# Reading a nanobody interface, change by change

A tyrosine stands on a helix of our target, a DUF2642 domain-containing protein from Bacillales, offering both an aromatic face and a hydroxyl. What should a nanobody place around it?

Target sequence: MSHIEWTLSDPFVYQGLLELEGEMIGIQTTRGTLRGKLESVQPDHIMVEMGGRLFSVRVAQIIWFYRDEDDKKHHE

Starting nanobody: QVQLVESGGGLVQVGGSLRLSCVVSGSVSGVKSIGWYRQAPGKRREMVADITGKGYLVYAGSVKGRFTISRDNAKKTSYLQMNNVKPEDTGVYYCRLLTRDKYWGQGTQVTVSS

Structure prediction before any mutation:
Amino acid sequence: MSHIEWTLSDPFVYQGLLELEGEMIGIQTTRGTLRGKLESVQPDHIMVEMGGRLFSVRVAQIIWFYRDEDDKKHHE
Amino acid sequence: QVQLVESGGGLVQVGGSLRLSCVVSGSVSGVKSIGWYRQAPGKRREMVADITGKGYLVYAGSVKGRFTISRDNAKKTSYLQMNNVKPEDTGVYYCRLLTRDKYWGQGTQVTVSS
Repeated sequence: MSHIEWTLSDPFVYQGLLELEGEMIGIQTTRGTLRGKLESVQPDHIMVEMGGRLFSVRVAQIIWFYRDEDDKKHHE
Repeated sequence: QVQLVESGGGLVQVGGSLRLSCVVSGSVSGVKSIGWYRQAPGKRREMVADITGKGYLVYAGSVKGRFTISRDNAKKTSYLQMNNVKPEDTGVYYCRLLTRDKYWGQGTQVTVSS
């Protein structure tokens, strides 16, 4: 059975997203900002749950992302 | 409780081959990925190859066509086949299992000599 293979010239975005799977995240895309639960991470897209809907977001359209914790202070 | 033990590292000549193994012990559920990372002195630990929860194989461009990741679920073992190795492949290789938690092995040294 053939496997789908991906090659990443800079794998750190993929690596960072993997570490946040299952958590609430914020994402700046090229077309706007979204916040939701990171349900799955694949090399070309992520699945984000927002308001009971599951959205597929292209990794190529992500500018930056962060762990979105409830009103947590950013330690100075 | 969960432990990852790497083996198979060592000295290998440029152009040679080496096979790394990672045995996972303990109770594991909810696997999100299992992969191989490496770290050379003075550099950050970087992904070399990964198997996603959906079974996709993911490789860093620097190892494409030379390294192959695989797994044997019955043996709870992940493998990294390293072919046509280069000096820049020298480093400590770590197995990583990602579930809700992140687990690392102790690392195994790979040294590529000319």

Numbering is sequential along each chain, not by an antibody scheme. All structures and outcomes here are computed, not measured.

That tyrosine is Tyr14. The binder's CDR2 meets it and pairs, backbone to backbone, with the target strand from Ile4 to Leu8. Framework residues cover the target's Phe12 and Gln15, while CDR1 and CDR3 reach its Glu21 and Glu19. Every mutant changes the incumbent, the best binder so far, and is compared with it.

## 1. G55A + Y56V

Gly55 grazes the target's His3, and Tyr56 rests against its Ile4 and Pro43. Does the ring matter here?

The prediction is a tie, so the incumbent stays. Val56 keeps Ile4 but gives up Pro43, and Ala55 makes only glancing contact. The ring seems dispensable in this setting.

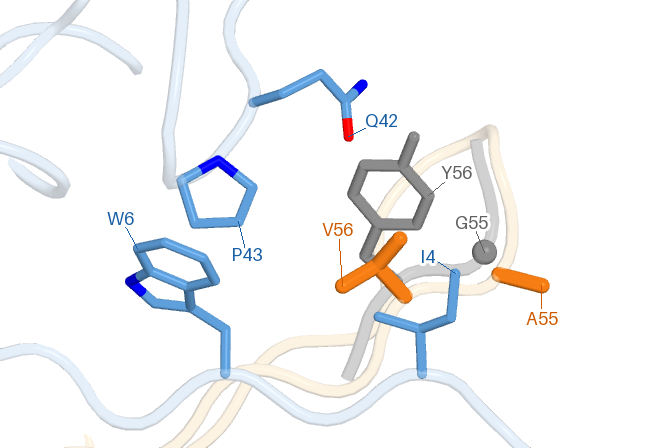
G55A + Y56V near target Ile4, Trp6 and Pro43, with old side chains gray, new ones orange and target residues blue. The close-ups each come from a single predicted structure, whose polar contacts are dashed; a bond that most other predictions lack is treated as absent in the text.

## 2. V58L + Y59H

Val58 nestles among the target's Trp6, Leu8, Tyr14 and Pro43. Tyr59 touches target Glu5 and pairs with the backbone of Trp6 and Leu8. Can both be exchanged?

A large predicted loss follows, with no reliable pose. Leucine may crowd the hydrophobic pocket, or histidine may unsettle the paired strand.

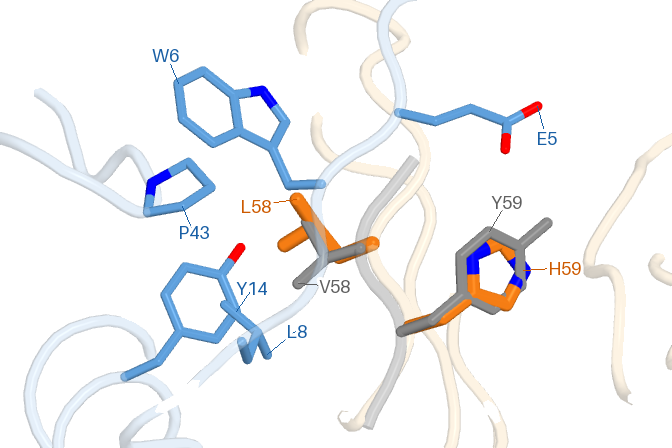
V58L + Y59H near target Trp6, Leu8 and Tyr14.

## 3. D50Q + Y59I

Asp50 lies against target Tyr14 and hydrogen-bonds to it, while Tyr59 pairs with the target strand. Will glutamine and isoleucine serve?

The predicted loss is large, and the binder finds no convincing placement. Aspartate's short, charged acceptor may be hard to replace, though losing Tyr59 could equally be responsible.

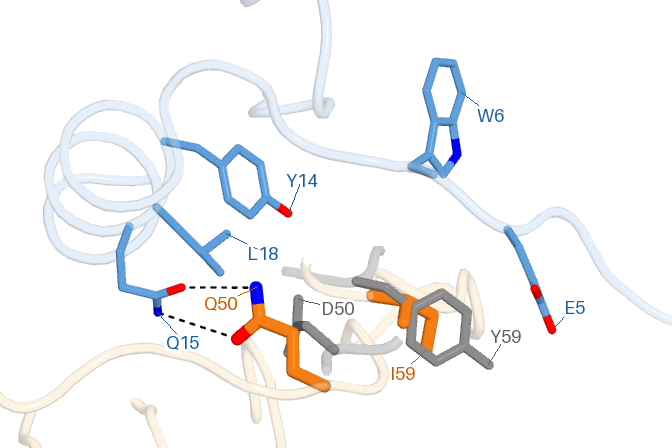
D50Q + Y59I near target Glu5, Trp6 and Tyr14.

## 4. K54Y + V58N

Lys54 leans on the target's Gln42, and Val58 occupies its hydrophobic pocket. What do a ring and an amide do here?

They bring a large predicted loss and no dependable pose. Burying a polar amide is plausibly costly, but Tyr54 cannot be cleared.

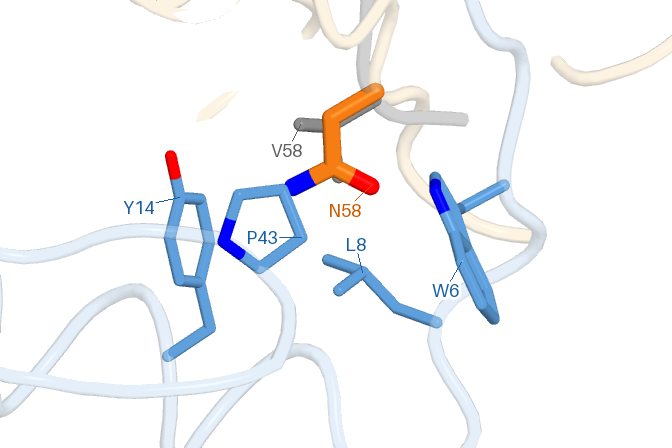
V58N near target Trp6, Leu8, Tyr14 and Pro43.

## 5. I34T + L57Y

Ile34 has no lasting target contact. Leu57 touches the target's His3 and Glu5 and pairs with its Ile4 and Trp6 backbone. How do threonine and tyrosine fare?

This is a predicted gain, and the mutant becomes the incumbent. Tyr57 keeps the same partners, and Thr34 stays off the target. A hydroxyl-bearing ring may suit those polar neighbors, but the contacts cannot assign credit.

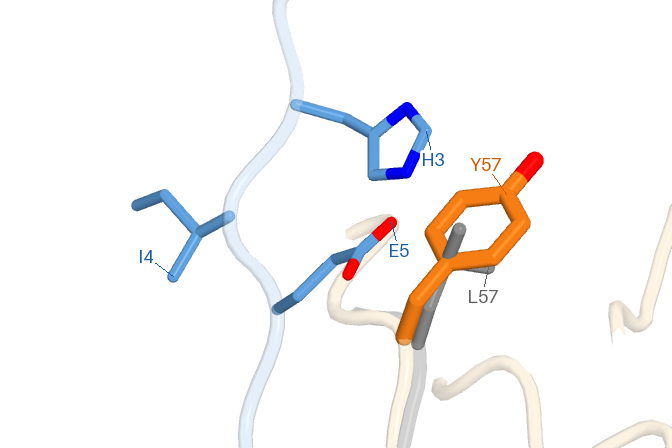
L57Y near target His3, Ile4 and Glu5.

## 6. S33T

Ser33 just brushes target Leu18. Is an extra methyl group felt?

The prediction hardly moves, and we keep serine. Thr33 skims the target's Tyr14 and Leu18, apparently too lightly to matter.

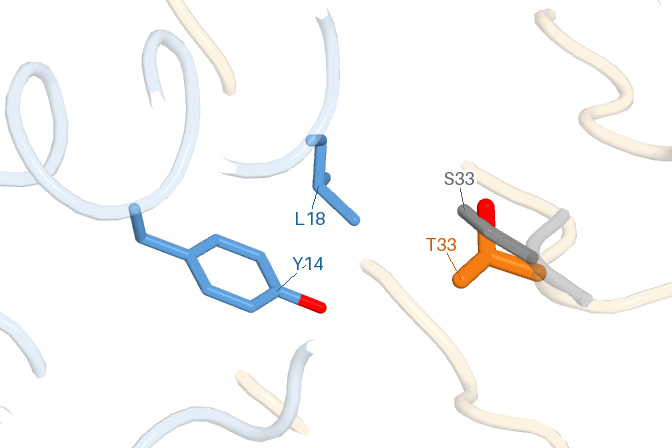
S33T near target Tyr14 and Leu18.

## 7. K32R + D50S

Lys32 touches target Glu21, and Asp50 bonds to target Tyr14. What happens with arginine and serine?

The result is a predicted loss. Arg32 forms a salt bridge with Glu21, but Ser50 lets go of Tyr14, and binder Gly61 loses its backbone bond to target Leu8. The new bridge probably cannot repay those losses.

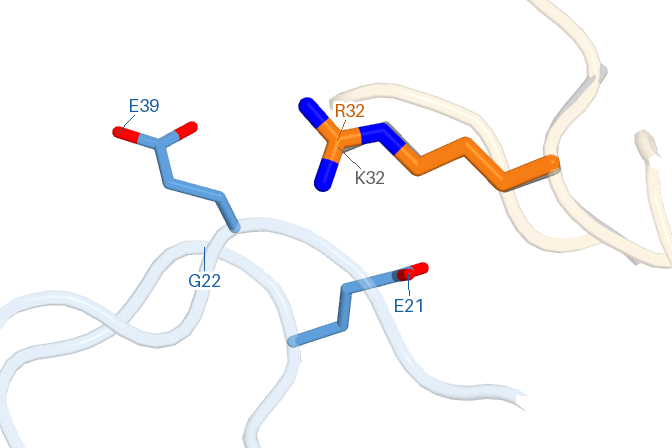
K32R near target Glu21 and Glu39.

## 8. K54G + Y57L

Lys54 contacts target Gln42, and Tyr57 lies over target His3 and Glu5. Can glycine and the original leucine stand in?

We see a predicted loss. Leu57 retains its partners, but Gly54 makes no stable contact, and binder Tyr56 leaves target Pro43. A looser loop or the missing ring could explain it.

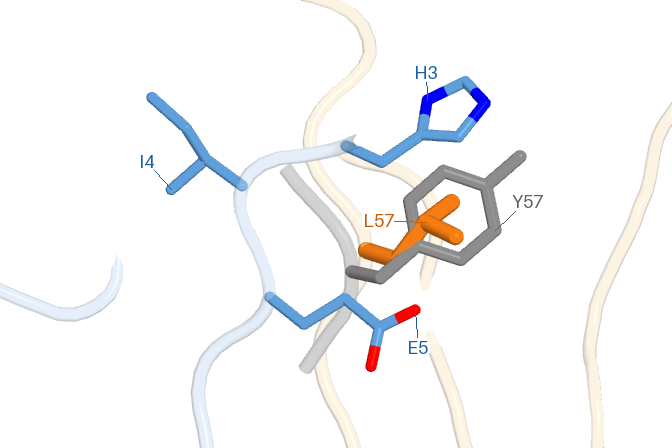
Y57L near target His3, Ile4 and Glu5.

## 9. K54R + Y56N

Lys54 meets target Gln42, while Tyr56 now covers the target's Ile4, Trp6 and Pro43. How does an arginine and asparagine pair compare?

The prediction is level, leaving the incumbent in place. Asn56 hydrogen-bonds to the Ile4 backbone, while Arg54 and the hydrogen bond from binder Thr52 both let go of Gln42. These effects may cancel.

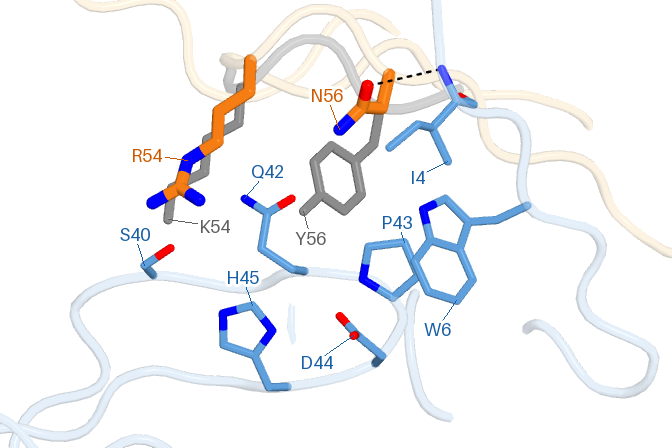
K54R + Y56N near target Ile4, Trp6, Gln42 and Pro43.

## 10. L98N

In CDR3, Leu98 only grazes the target's Leu18 and Glu21. What does an amide offer?

It delivers a predicted gain and a new incumbent. Asn98 hydrogen-bonds to the Leu18 backbone, and binder Lys102 to that of Glu21. This single change suggests that a small polar group suits exposed backbone better than an underused hydrophobe.

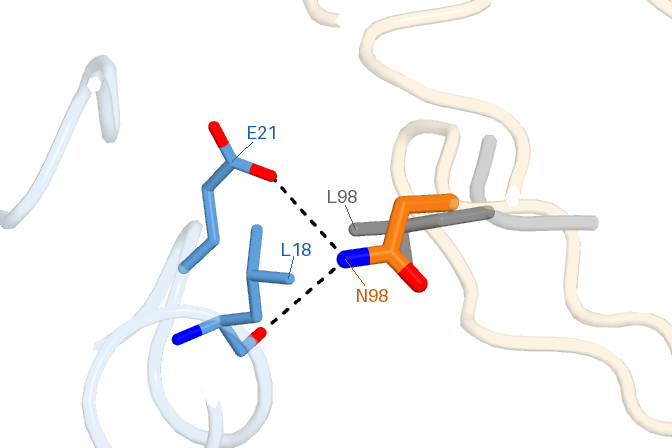
L98N near target Leu18 and Glu21.

## 11. T52F + Y56F

Thr52 hydrogen-bonds to target Gln42, and Tyr56 touches target Ile4 and Pro43. Can phenylalanine replace both?

The mutant suffers a large predicted loss, with no trustworthy pose. Phe52 is the likelier culprit, since it adds bulk and removes a bonding hydroxyl, though it is not tested alone.

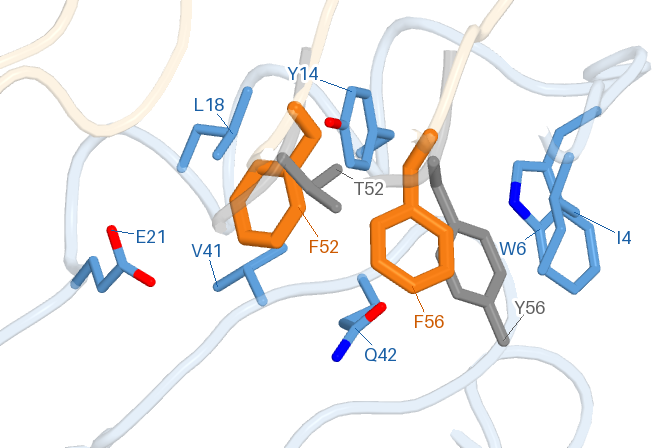
T52F + Y56F near target Ile4, Trp6 and Gln42.

## 12. G53S + G55R

Gly53 has no regular target contact, and Gly55 skims the target's His3 and Ile4. What if both acquire side chains?

A predicted gain makes this the incumbent. Ser53 brushes target Gln42, while Arg55 lies along target Met1 and His3 and pairs with the Ile4 backbone. Binder Tyr56 adds target Gln42 and a hydrogen bond to Asp44. Extended strand pairing plausibly outweighs what is lost, including the backbone-directed bonds of binder Gly61 and Asn98.

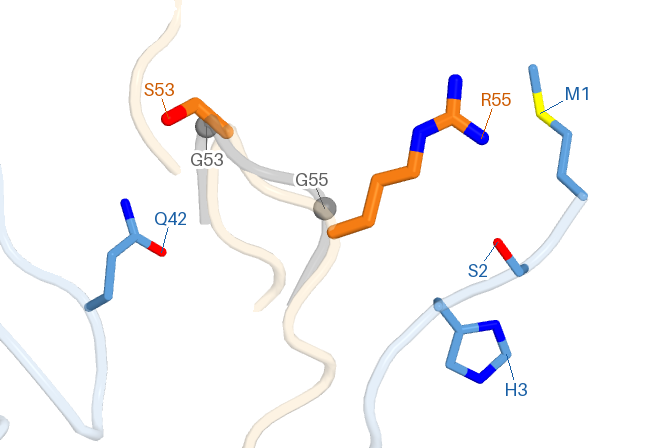
G53S + G55R near target Met1, His3 and Gln42.

## 13. Y56F + R96F

Tyr56 hydrogen-bonds to target Asp44, and Arg96 forms a salt bridge with target Glu19. Are these polar links needed?

The prediction is essentially unchanged, so the incumbent holds. Both links vanish, but Phe56 keeps all its packing partners. Binder Lys32 and Asn98 gain polar bonds to target Glu21, perhaps compensating.

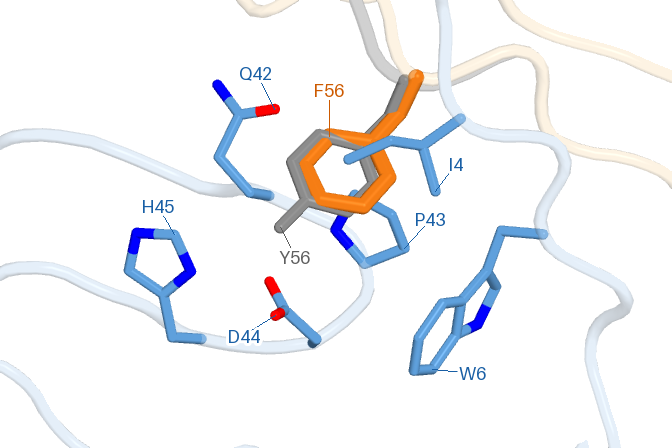
Y56F near target Ile4, Trp6, Pro43 and Asp44.

## 14. D50W + R55L

Asp50 holds target Tyr14, and Arg55 runs along the target's N-terminus. How do hydrophobic replacements behave?

Here the predicted loss is large. Trp50 contacts target Leu18 instead of Tyr14, and Leu55 loses its backbone bond to target Ile4. Giving up both anchors is the likely cost.

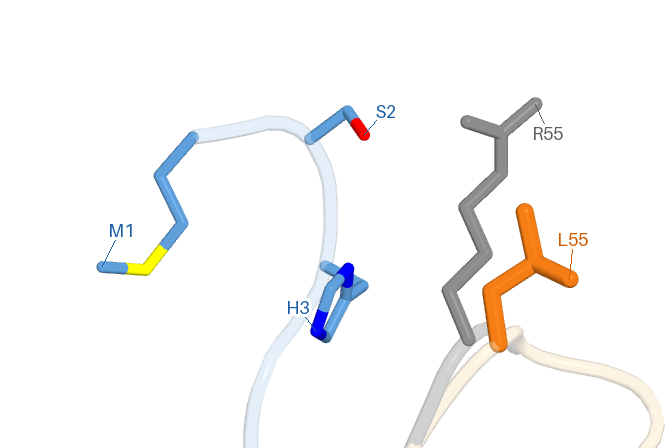
R55L near target Met1, Ser2 and His3.

## 15. Y56T

Tyr56 spans the target's Ile4, Trp6, Gln42, Pro43 and Asp44. Is a small side chain enough?

Threonine gives a predicted loss. It reaches only Ile4 and Pro43, and binder Arg55 loses its hold on the target's N-terminus. Valine and asparagine were tolerated earlier, so the ring may matter mainly once Arg55 is present.

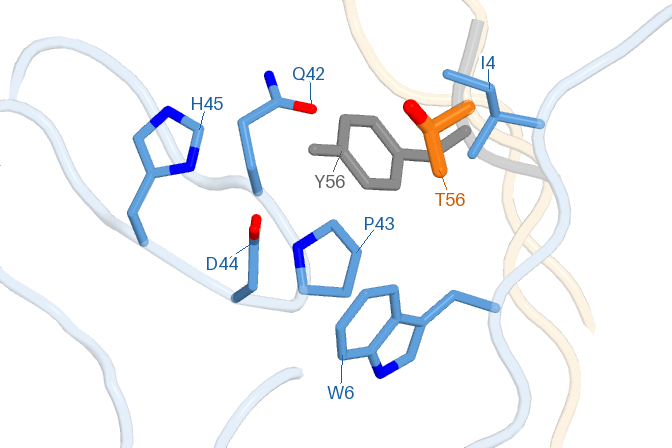
Y56T near target Ile4, Trp6, Pro43 and Asp44.

## 16. D50W + V58F

Asp50 and Val58 both touch target Tyr14, with valine inside the hydrophobic pocket. Is there room for aromatic rings?

No credible pose emerges, and the predicted loss is large. Crowding is plausible, but small replacements at either position also accompanied losses, so exact shape and chemistry may count.

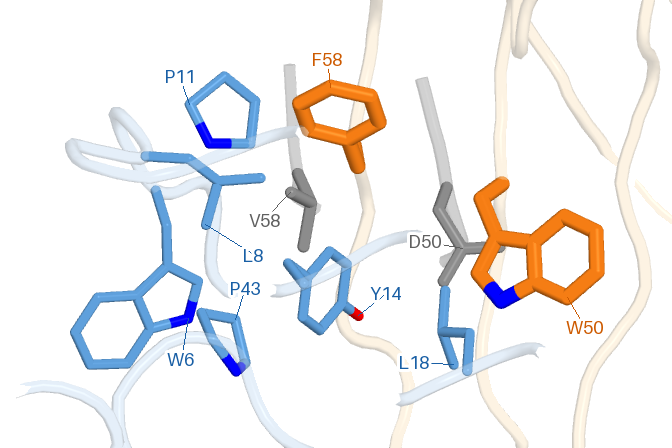
D50W + V58F near target Trp6, Leu8, Tyr14 and Leu18.

## 17. K54L

Lys54 rests against target Gln42. Does its charge matter?

Leucine earns a predicted draw and is not kept. It preserves the contact, and binder Ser53 gains a hydrogen bond to Gln42, so the charge appears unnecessary.

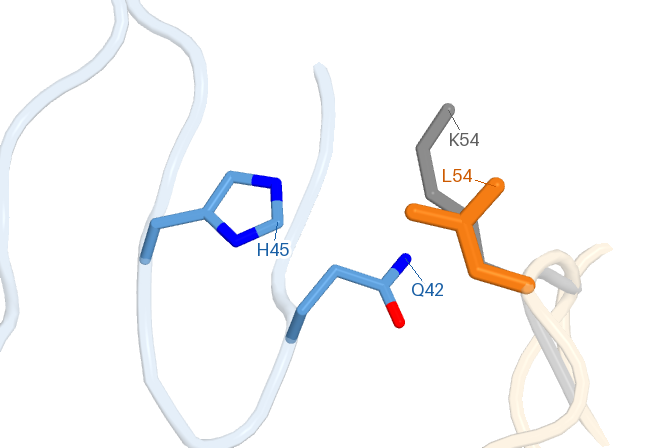
K54L near target Gln42 and His45.

## 18. R55Y + Y59W

Arg55 and Tyr59 pair with opposite ends of the target strand. What do tyrosine and tryptophan make of these places?

The outcome is a large predicted loss. Their backbone bonds survive, but Tyr55 misses target Met1, and binder Val58 loses target Trp6. The pocket may be disturbed, though these contacts only partly explain the drop.

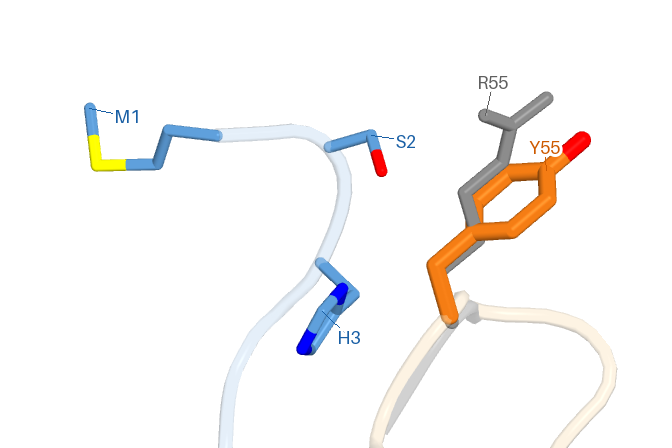
R55Y near target Met1, Ser2 and His3.

## What does this target want?

The best design carries I34T + G53S + G55R + L57Y + L98N. It shows a large predicted gain over the start, with a moderately confident modelled interface.

Final nanobody: QVQLVESGGGLVQVGGSLRLSCVVSGSVSGVKSTGWYRQAPGKRREMVADITSKRYYVYAGSVKGRFTISRDNAKKTSYLQMNNVKPEDTGVYYCRLNTRDKYWGQGTQVTVSS

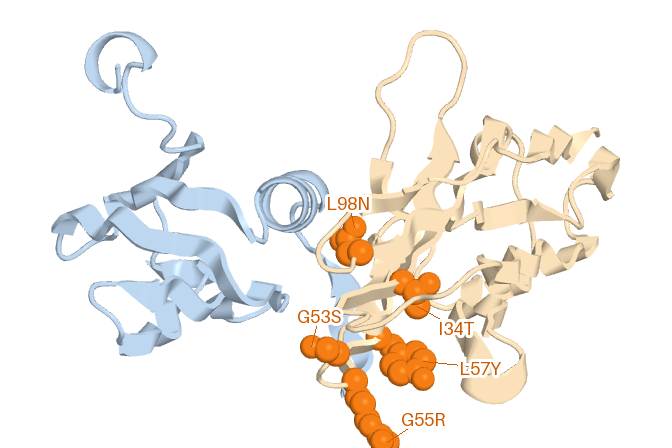
The final complex, with the target pale blue, the binder pale orange and changed side chains as orange spheres.

The predictions favor a CDR2 that pairs with the target's Ile4, Trp6 and Leu8 backbone through Arg55, Tyr57 and Tyr59. Beside that strand, they favor compact, hydrophobic Val58 in the pocket, Asp50 bonded to target Tyr14, small polar Thr52 at target Gln42 and, alongside Arg55, an aromatic ring at 56. Binder position 98 prefers asparagine to leucine, while 33 and 54 allow some variety. The framework contacts with target Phe12 and Gln15 persist but remain untested.

The predictions argue against replacing binder residues 50, 58 or 59, or adding bulk at 52. Every such mutant shows a predicted loss, although each carries a second change that may share the blame.